# Reshaping a nanobody against shikimate kinase

A helical leucine, just after an arginine and a proline, offered a hydrophobic foothold among the charged side chains of this site on a Bacteroidota shikimate kinase. A nanobody met it with two of its three binding loops, CDR1 and CDR3. All structures and binding effects here were computed from modelled interfaces, not measured.

Target: MRYFITGFMGSGKTYWGKQWSEKFGLKFYDLDEEIEKREGKAVTAIFEEKGEEAFRKMEKETLCTYMKLDNFILSCGGGTPCFHNNMKRMNAQGVTIYIKSPVELLVKRLHTEKETRPLIAGMNDEVLAQFITGKLTEREHFYNQAMYHLPAEFMSLDNFQKIIRRNG

Starting nanobody: DVQLVESGGGLVQAGGSLRLSCAASGFKGSNFTSYWGRQAPGKGREWVSGIGDSGSMQAYASSVKGRFTISRDNAKNTLYLQMNNLKPEDTALYYCARAYFDIDRLAYWGQGTQVTVSS

Folding the sequences together gives this model.
């Protein structure tokens, strides 16, 4: 079975993906890392040299290579579901999971990362909440197409065990 | 090479107005968040105002809300900050920045333009 994890940045996709893969004996992949391996460049270099449109094409192409594999968890980028019908493609080829986070929780998690995240550096929590709410409003209708919605504030290993038993 | 160049700063009396511009060049694509920050001497950086790639996500720090207006002209690839009713505490180096939302460790900064508000 193929499992695809989606959600906003700071929702814990990679952390929980690794925990679940380790517990349930699945291979774990991070899509951005797999794009980097395939292209021989950091994602930041791809954006600088070729722009976002080129990155989104590479993202789709890399994602499509995983449709030939089985028994894995793939952690997607926050934008992955929003481009090139990727959400529809993932739903056709495997099990999609949206880790849904309230804006309040995302603010708390991203607050501790402000010094390493230039985009949000200098924002207070009220401004950060406005910023997250706006972007989430643009993207959430893609995330809501996932087969399973898991609340980030109540995440556990048991959440994924129920999904595996139902699908696998 | 990507470049952000601010202009429109200067000396102005309290209650006055200035319009800052930030000309962008060399960027690939249009899906970026743009914002203005400022830094007064001996103080930390303060986020002032931001605008999303669609123009729909305008946000302002509480210290400037109602006095400052951010806007963008995509045809000129230029970001603006209209500053009205200026106060001495608005004195700072004002800089613009851009980032791709999904690659938030990748941000570009201008060198800034000085705004000085005399009492």

Numbering is sequential along each chain, not by an antibody scheme. Each variant was made from, and compared with, the best design so far, called the parent sequence.

## Asn31 to Ser, Asp53 to Asn, Asp102 to Gly

The predicted reading of these swaps was a large loss in affinity. In the parent, binder Asn31 had hydrogen-bonded to target Glu52, while binder Asp53 and Asp102 had formed salt bridges, the first with target Lys135, the second with target Arg56 and Arg139. No reliable pose emerged, plausibly because both carboxylates were gone.

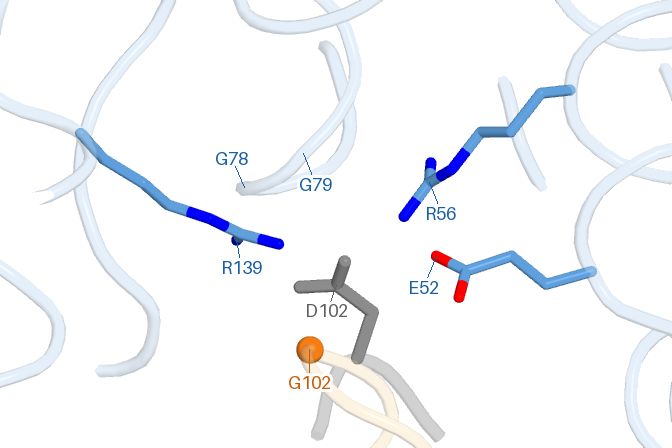
Asp102 to Gly, overlaid on the parent pose near target Glu52, Arg56 and Arg139, with the old side chain gray, the new orange and the target's residues blue. These views use one predicted model apiece and draw its polar contacts as dashes; a bond that most other predictions lack is treated as absent in the text.

## Lys28 to Thr, Tyr100 to Arg, Phe101 to Ile

When these swaps were introduced, the predicted complex was far weaker, and its geometry uncertain. Binder Lys28 had touched target Lys50, and binder Tyr100 target Phe47. In CDR3, Phe101 had nestled among target Phe8, Met9, Leu119 and Phe131, a space that a smaller, branched isoleucine may have filled poorly.

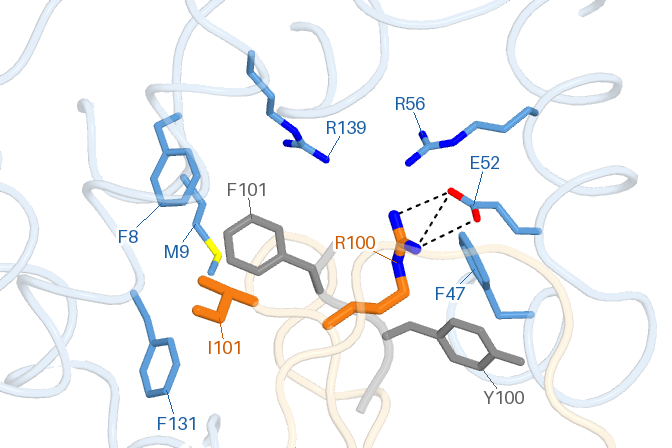
Phe101 to Ile and Tyr100 to Arg, near target Phe8, Met9 and Phe47.

## Met57 to Asp, Phe101 to Ile, Asp102 to Trp

Per the model, binding moved sharply downward. The nanobody could not be placed dependably. Its Met57, in CDR2, had rested on target Phe131, an unlikely partner for a carboxylate, and the other swaps stripped CDR3 of a phenyl ring and a salt-bridging charge.

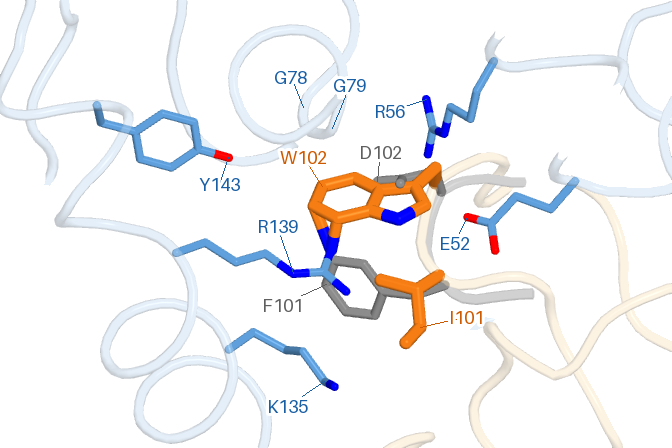
Asp102 to Trp and Phe101 to Ile, near target Arg56, Lys135 and Arg139.

## Ser54 to Ile, Ile103 to Leu, Leu106 to Ile

With these swaps made, the nanobody was expected to bind worse. Binder Ile54 gained contact with target Glu138, and Ile106 kept its predecessor's partners, but binder Leu103 lost target Thr44. Binder Tyr35 also lost its hydrogen bond to the target's Pro118 backbone. Even exchanging isomers may disturb a close fit.

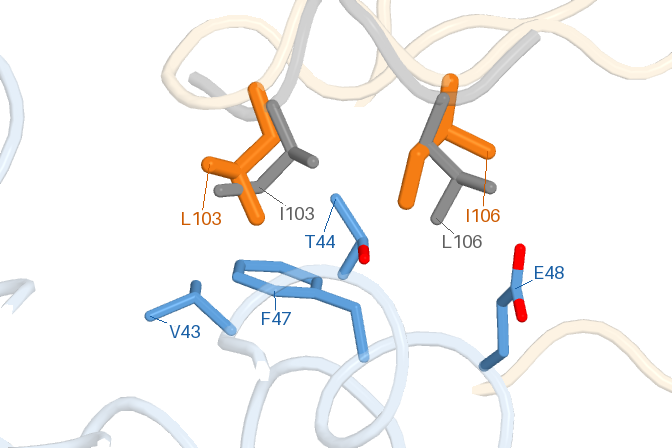
Leu106 to Ile and Ile103 to Leu, near target Val43, Thr44, Phe47 and Glu48.

## Phe32 to Tyr, Met57 to Ile, Leu106 to Arg

The computed verdict was a gain in affinity. Arg106, in CDR3, formed a salt bridge with target Glu48, an acid that leucine could only lean against. Binder Ile57 kept target Phe131 and Gly134 and added Lys135 and Glu138, while binder position 32 made no lasting contact before or after.

Elsewhere, binder Tyr100 gained a hydrogen bond to the target's Phe47 backbone, and binder Asp104 lost its salt bridge to target Arg117. The new charge pair and broader packing probably helped, though neither was tested alone. All three swaps entered the parent sequence.

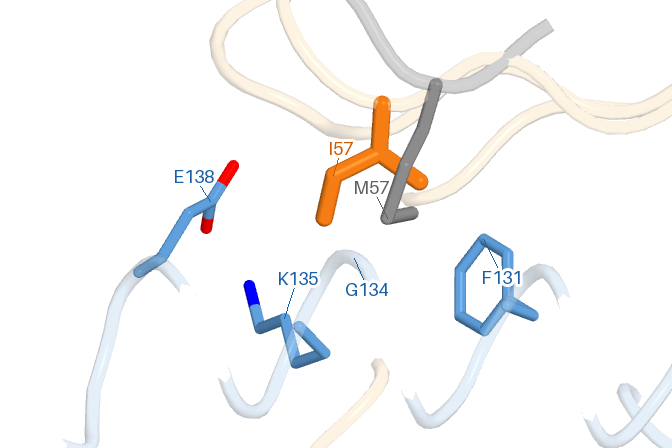
Met57 to Ile, near target Phe131, Gly134, Lys135 and Glu138.

## Tyr35 to Arg, Ile57 to Asn, Tyr108 to Arg

Once these swaps were in, the modelled complex was much weaker and had no settled pose. Binder Tyr35 and Ile57 had covered target Leu119 and Phe131, and binder Tyr108 had hydrogen-bonded to target Glu48. Strongly polar replacements probably suited the two hydrophobic contacts badly.

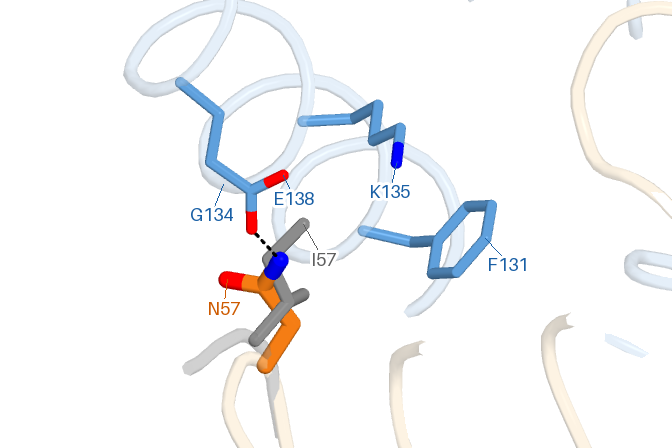
Ile57 to Asn, near target Phe131, Gly134 and Lys135.

## Ala99 to Phe, Asp102 to Gln, Asp104 to Asn

Relative to the parent sequence, predicted binding fell steeply. Binder Gln102 only grazed the target arginines that aspartate had paired with, and binder Asn104 lacked the aspartate's hydrogen bonds to the target backbone at Leu119 and Ile120. Binder Phe99 met target Met123 instead of Leu119. Neutral amides may have been poor substitutes for carboxylates, although the added bulk could also have contributed.

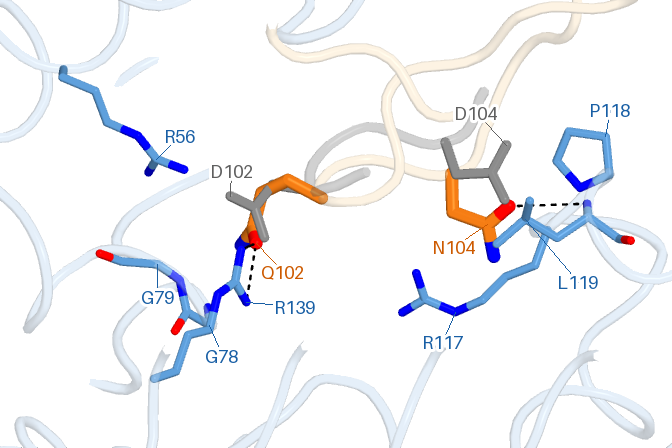
Asp104 to Asn and Asp102 to Gln, near target Arg56, Arg117, Leu119 and Arg139.

## Phe101 to Thr, Ile103 to His, Tyr108 to Phe

Given these CDR3 swaps, the nanobody was predicted to bind less well. Its Thr101 kept target Lys135 but lost Phe8 and Met9, and its Phe108 had no hydroxyl to offer target Glu48. Binder His103 found a hydrogen bond to target Asp32, apparently too little compensation.

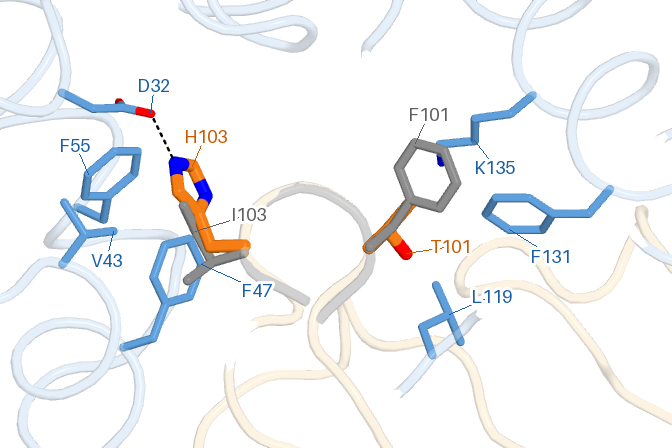
Ile103 to His and Phe101 to Thr, near target Asp32, Phe47 and Lys135.

## Asn31 to Ser, Phe101 to Leu, Arg105 to Leu

The forecast here was a large loss in affinity. Binder Asn31 had bonded to target Glu52, and binder Arg105 had lain against target Thr44. Leucine kept binder position 101 hydrophobic but lacked the flat ring; without a trustworthy pose, that explanation remained tentative.

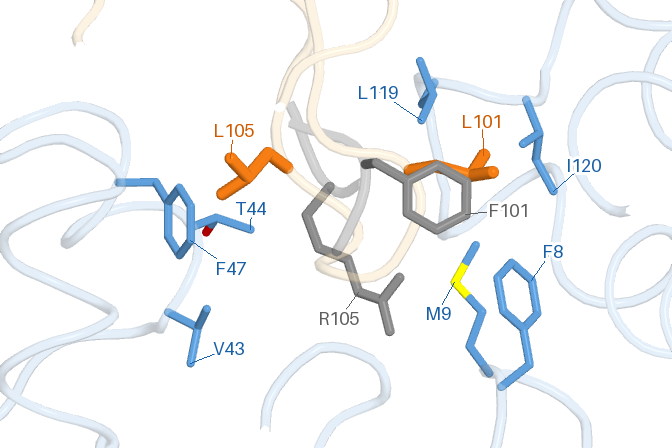
Phe101 to Leu and Arg105 to Leu, near target Phe8, Met9 and Thr44.

## Asp102 to Trp, Ile103 to Arg, Asp104 to Met

When this stretch of CDR3 was replaced, the computed complex was far weaker. Binder Trp102 moved to target Phe8 and Met9, binder Arg103 paired with target Glu113, and binder Met104 turned toward target Thr44 and Glu48. The new partners seemingly could not replace the aspartates' salt bridges and backbone hydrogen bonds.

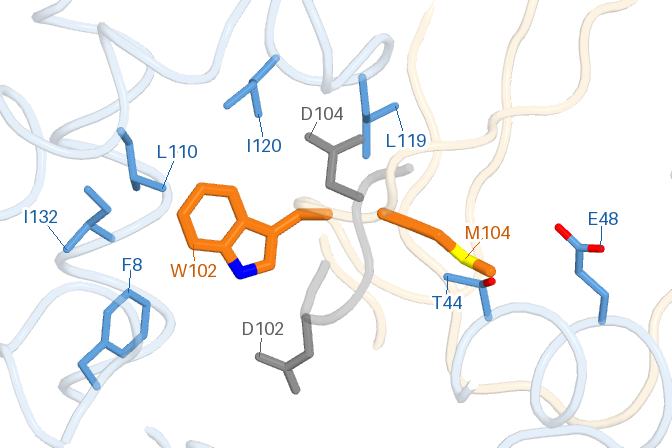
Asp102 to Trp and Asp104 to Met, with the parent overlaid on the new pose, near target Phe8, Thr44 and Glu48.

## Tyr100 to Arg, Phe101 to Leu, Asp104 to Pro

In the model, binding dropped far below the parent's, and no clear pose was found. Proline at binder position 104 restricted the loop and had no side-chain acceptor for the target backbone. That, or losing the Phe101 ring, could have accounted for the result.

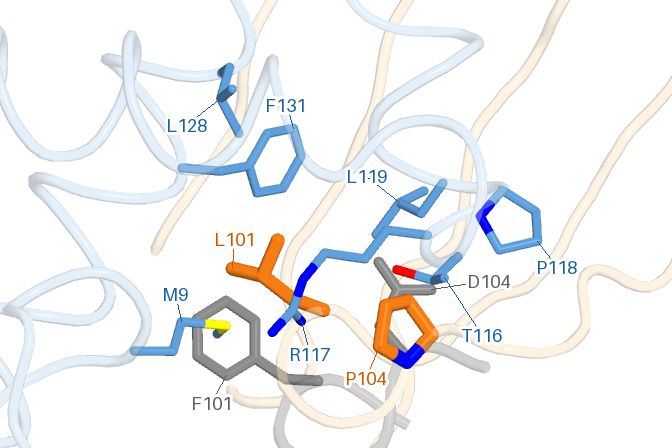
Phe101 to Leu and Asp104 to Pro, near target Met9, Pro118 and Leu119.

## Asn31 to Asp, Gln58 to Lys, Tyr100 to Arg

With these swaps, the nanobody was expected to bind better. Its Arg100 preserved both the packing and the backbone hydrogen bond with target Phe47, suggesting that earlier variants carrying it had suffered from their other swaps. Binder Phe101 regained target Leu119.

However, Lys58 in CDR2 only brushed target Gln130, and Asp31 in CDR1 traded a hydrogen bond with target Glu52 for a close approach of like charges. The contacts therefore did not clearly explain the gain. All three swaps joined the parent sequence.

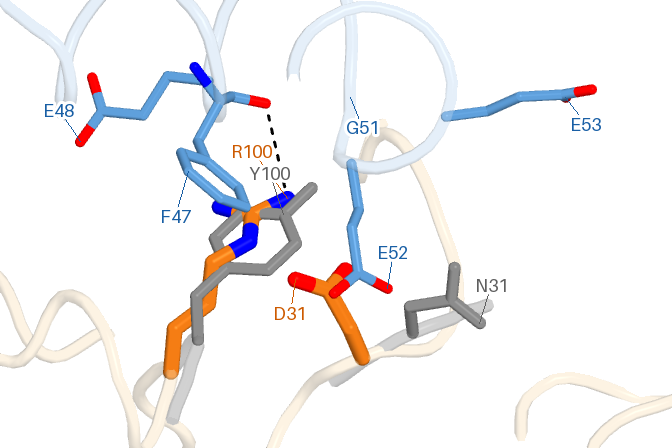
Tyr100 to Arg and Asn31 to Asp, near target Phe47 and Glu52.

## Lys28 to Thr, Gly52 to Ser, Arg105 to Ser

The prediction read as a large loss in affinity. Binder Thr28 gained a hydrogen bond to the target's Glu48 backbone, and binder Ser52, like the glycine, hardly reached target Phe131. Binder Ser105 gave up packing against target Thr44 and a hydrogen bond to the target's Thr116 backbone, so arginine's reach may have mattered.

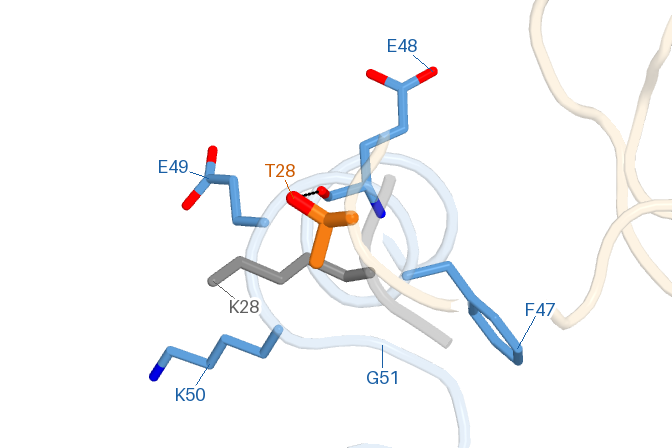
Lys28 to Thr, near target Glu48, Glu49 and Lys50.

## Asp104 to Arg, Arg105 to Thr, Ala107 to Val

After these swaps, the predicted complex was much looser. Binder Arg104 paired with target Glu113, but lost the aspartate's backbone bonds and brought positive charge near target Arg117, probably a poor exchange. Binder Thr105 no longer bonded to target Thr116, while binder Val107 stayed on target Pro118.

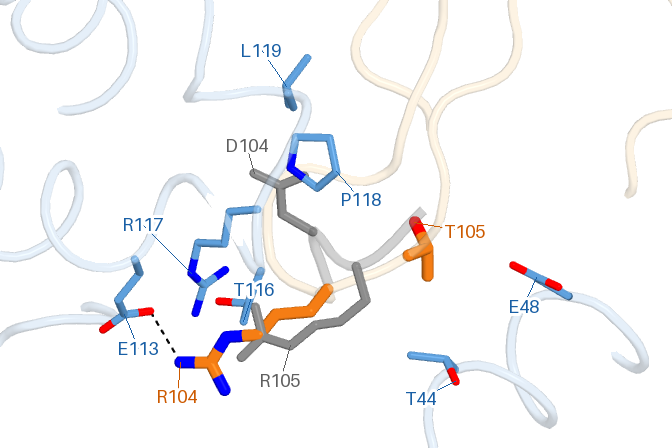
Asp104 to Arg and Arg105 to Thr, near target Glu113, Thr116 and Arg117.

## Gly29 to Phe, Ala99 to Leu, Asp104 to Gly

By the model's estimate, binding declined sharply, leaving the pose unresolved. Gly29, in CDR1, had made no stable contact, and binder Ala99 had sat against target Leu119. Crowding there, or removing the Asp104 carboxylate, may have unseated CDR3.

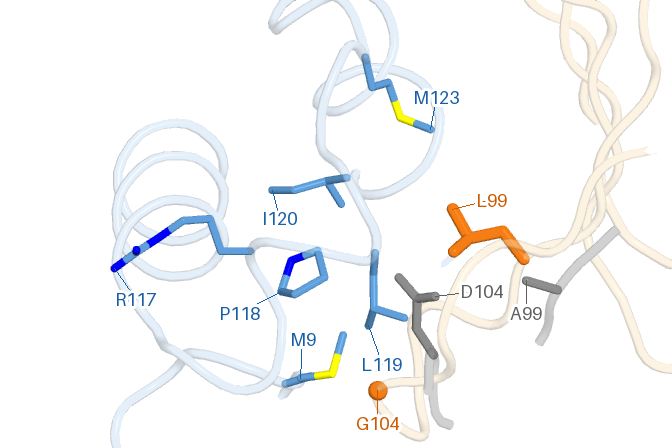
Asp104 to Gly and Ala99 to Leu, near target Leu119, Ile120 and Met123.

## Asp53 to Asn, Ala99 to Leu, Asp104 to Gly

Carrying these swaps, the nanobody was predicted to bind far worse. The pose shifted, and although binder Leu99 still touched target Leu119, Gly104 lost the bonds to the target backbone. Target Lys135 lost its salt bridge to binder position 53 and paired with binder Asp31 instead. The missing carboxylates had plausibly held the nanobody in register.

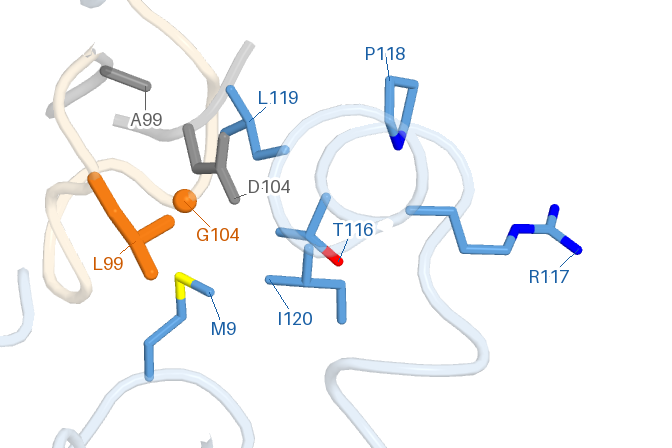
Asp104 to Gly and Ala99 to Leu, near target Met9, Leu119 and Ile120.

## The resulting design

The best design combined Phe32 to Tyr, Met57 to Ile and Leu106 to Arg with Asn31 to Asp, Gln58 to Lys and Tyr100 to Arg. It was predicted to bind far better than the starting nanobody, through a confidently modelled interface.

Final nanobody: DVQLVESGGGLVQAGGSLRLSCAASGFKGSDYTSYWGRQAPGKGREWVSGIGDSGSIKAYASSVKGRFTISRDNAKNTLYLQMNNLKPEDTALYYCARARFDIDRRAYWGQGTQVTVSS

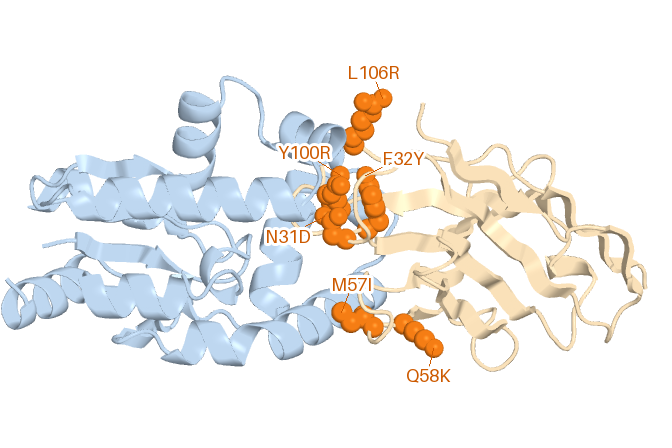
The final complex, with the target pale blue, the binder pale orange and side chains changed from the start as orange spheres.

## What the target wants from a binder

Because swaps came in groups, preferences at single positions remained inferences. The predictions favored a CDR3 with an aromatic Phe101 against target Phe8, Met9 and Leu119, an acidic Asp102 paired with target Arg56 and Arg139, and Asp104 accepting hydrogen bonds from the target backbone at Leu119 and Ile120.

Around that core, they favored hydrophobic binder Ile103 and Ile57 on target Phe47 and Phe131, respectively, and a long binder Arg105 reaching target Thr116. Complementary charges completed the site, with binder Asp53 at target Lys135 and binder Arg106 at target Glu48. Binder position 100 accommodated tyrosine or arginine.

The predictions disfavored every variant that replaced binder Phe101, Asp102, Ile103 or Asp104, enlarged Ala99, shortened Arg105 or made position 57 polar, even when new contacts appeared in exchange.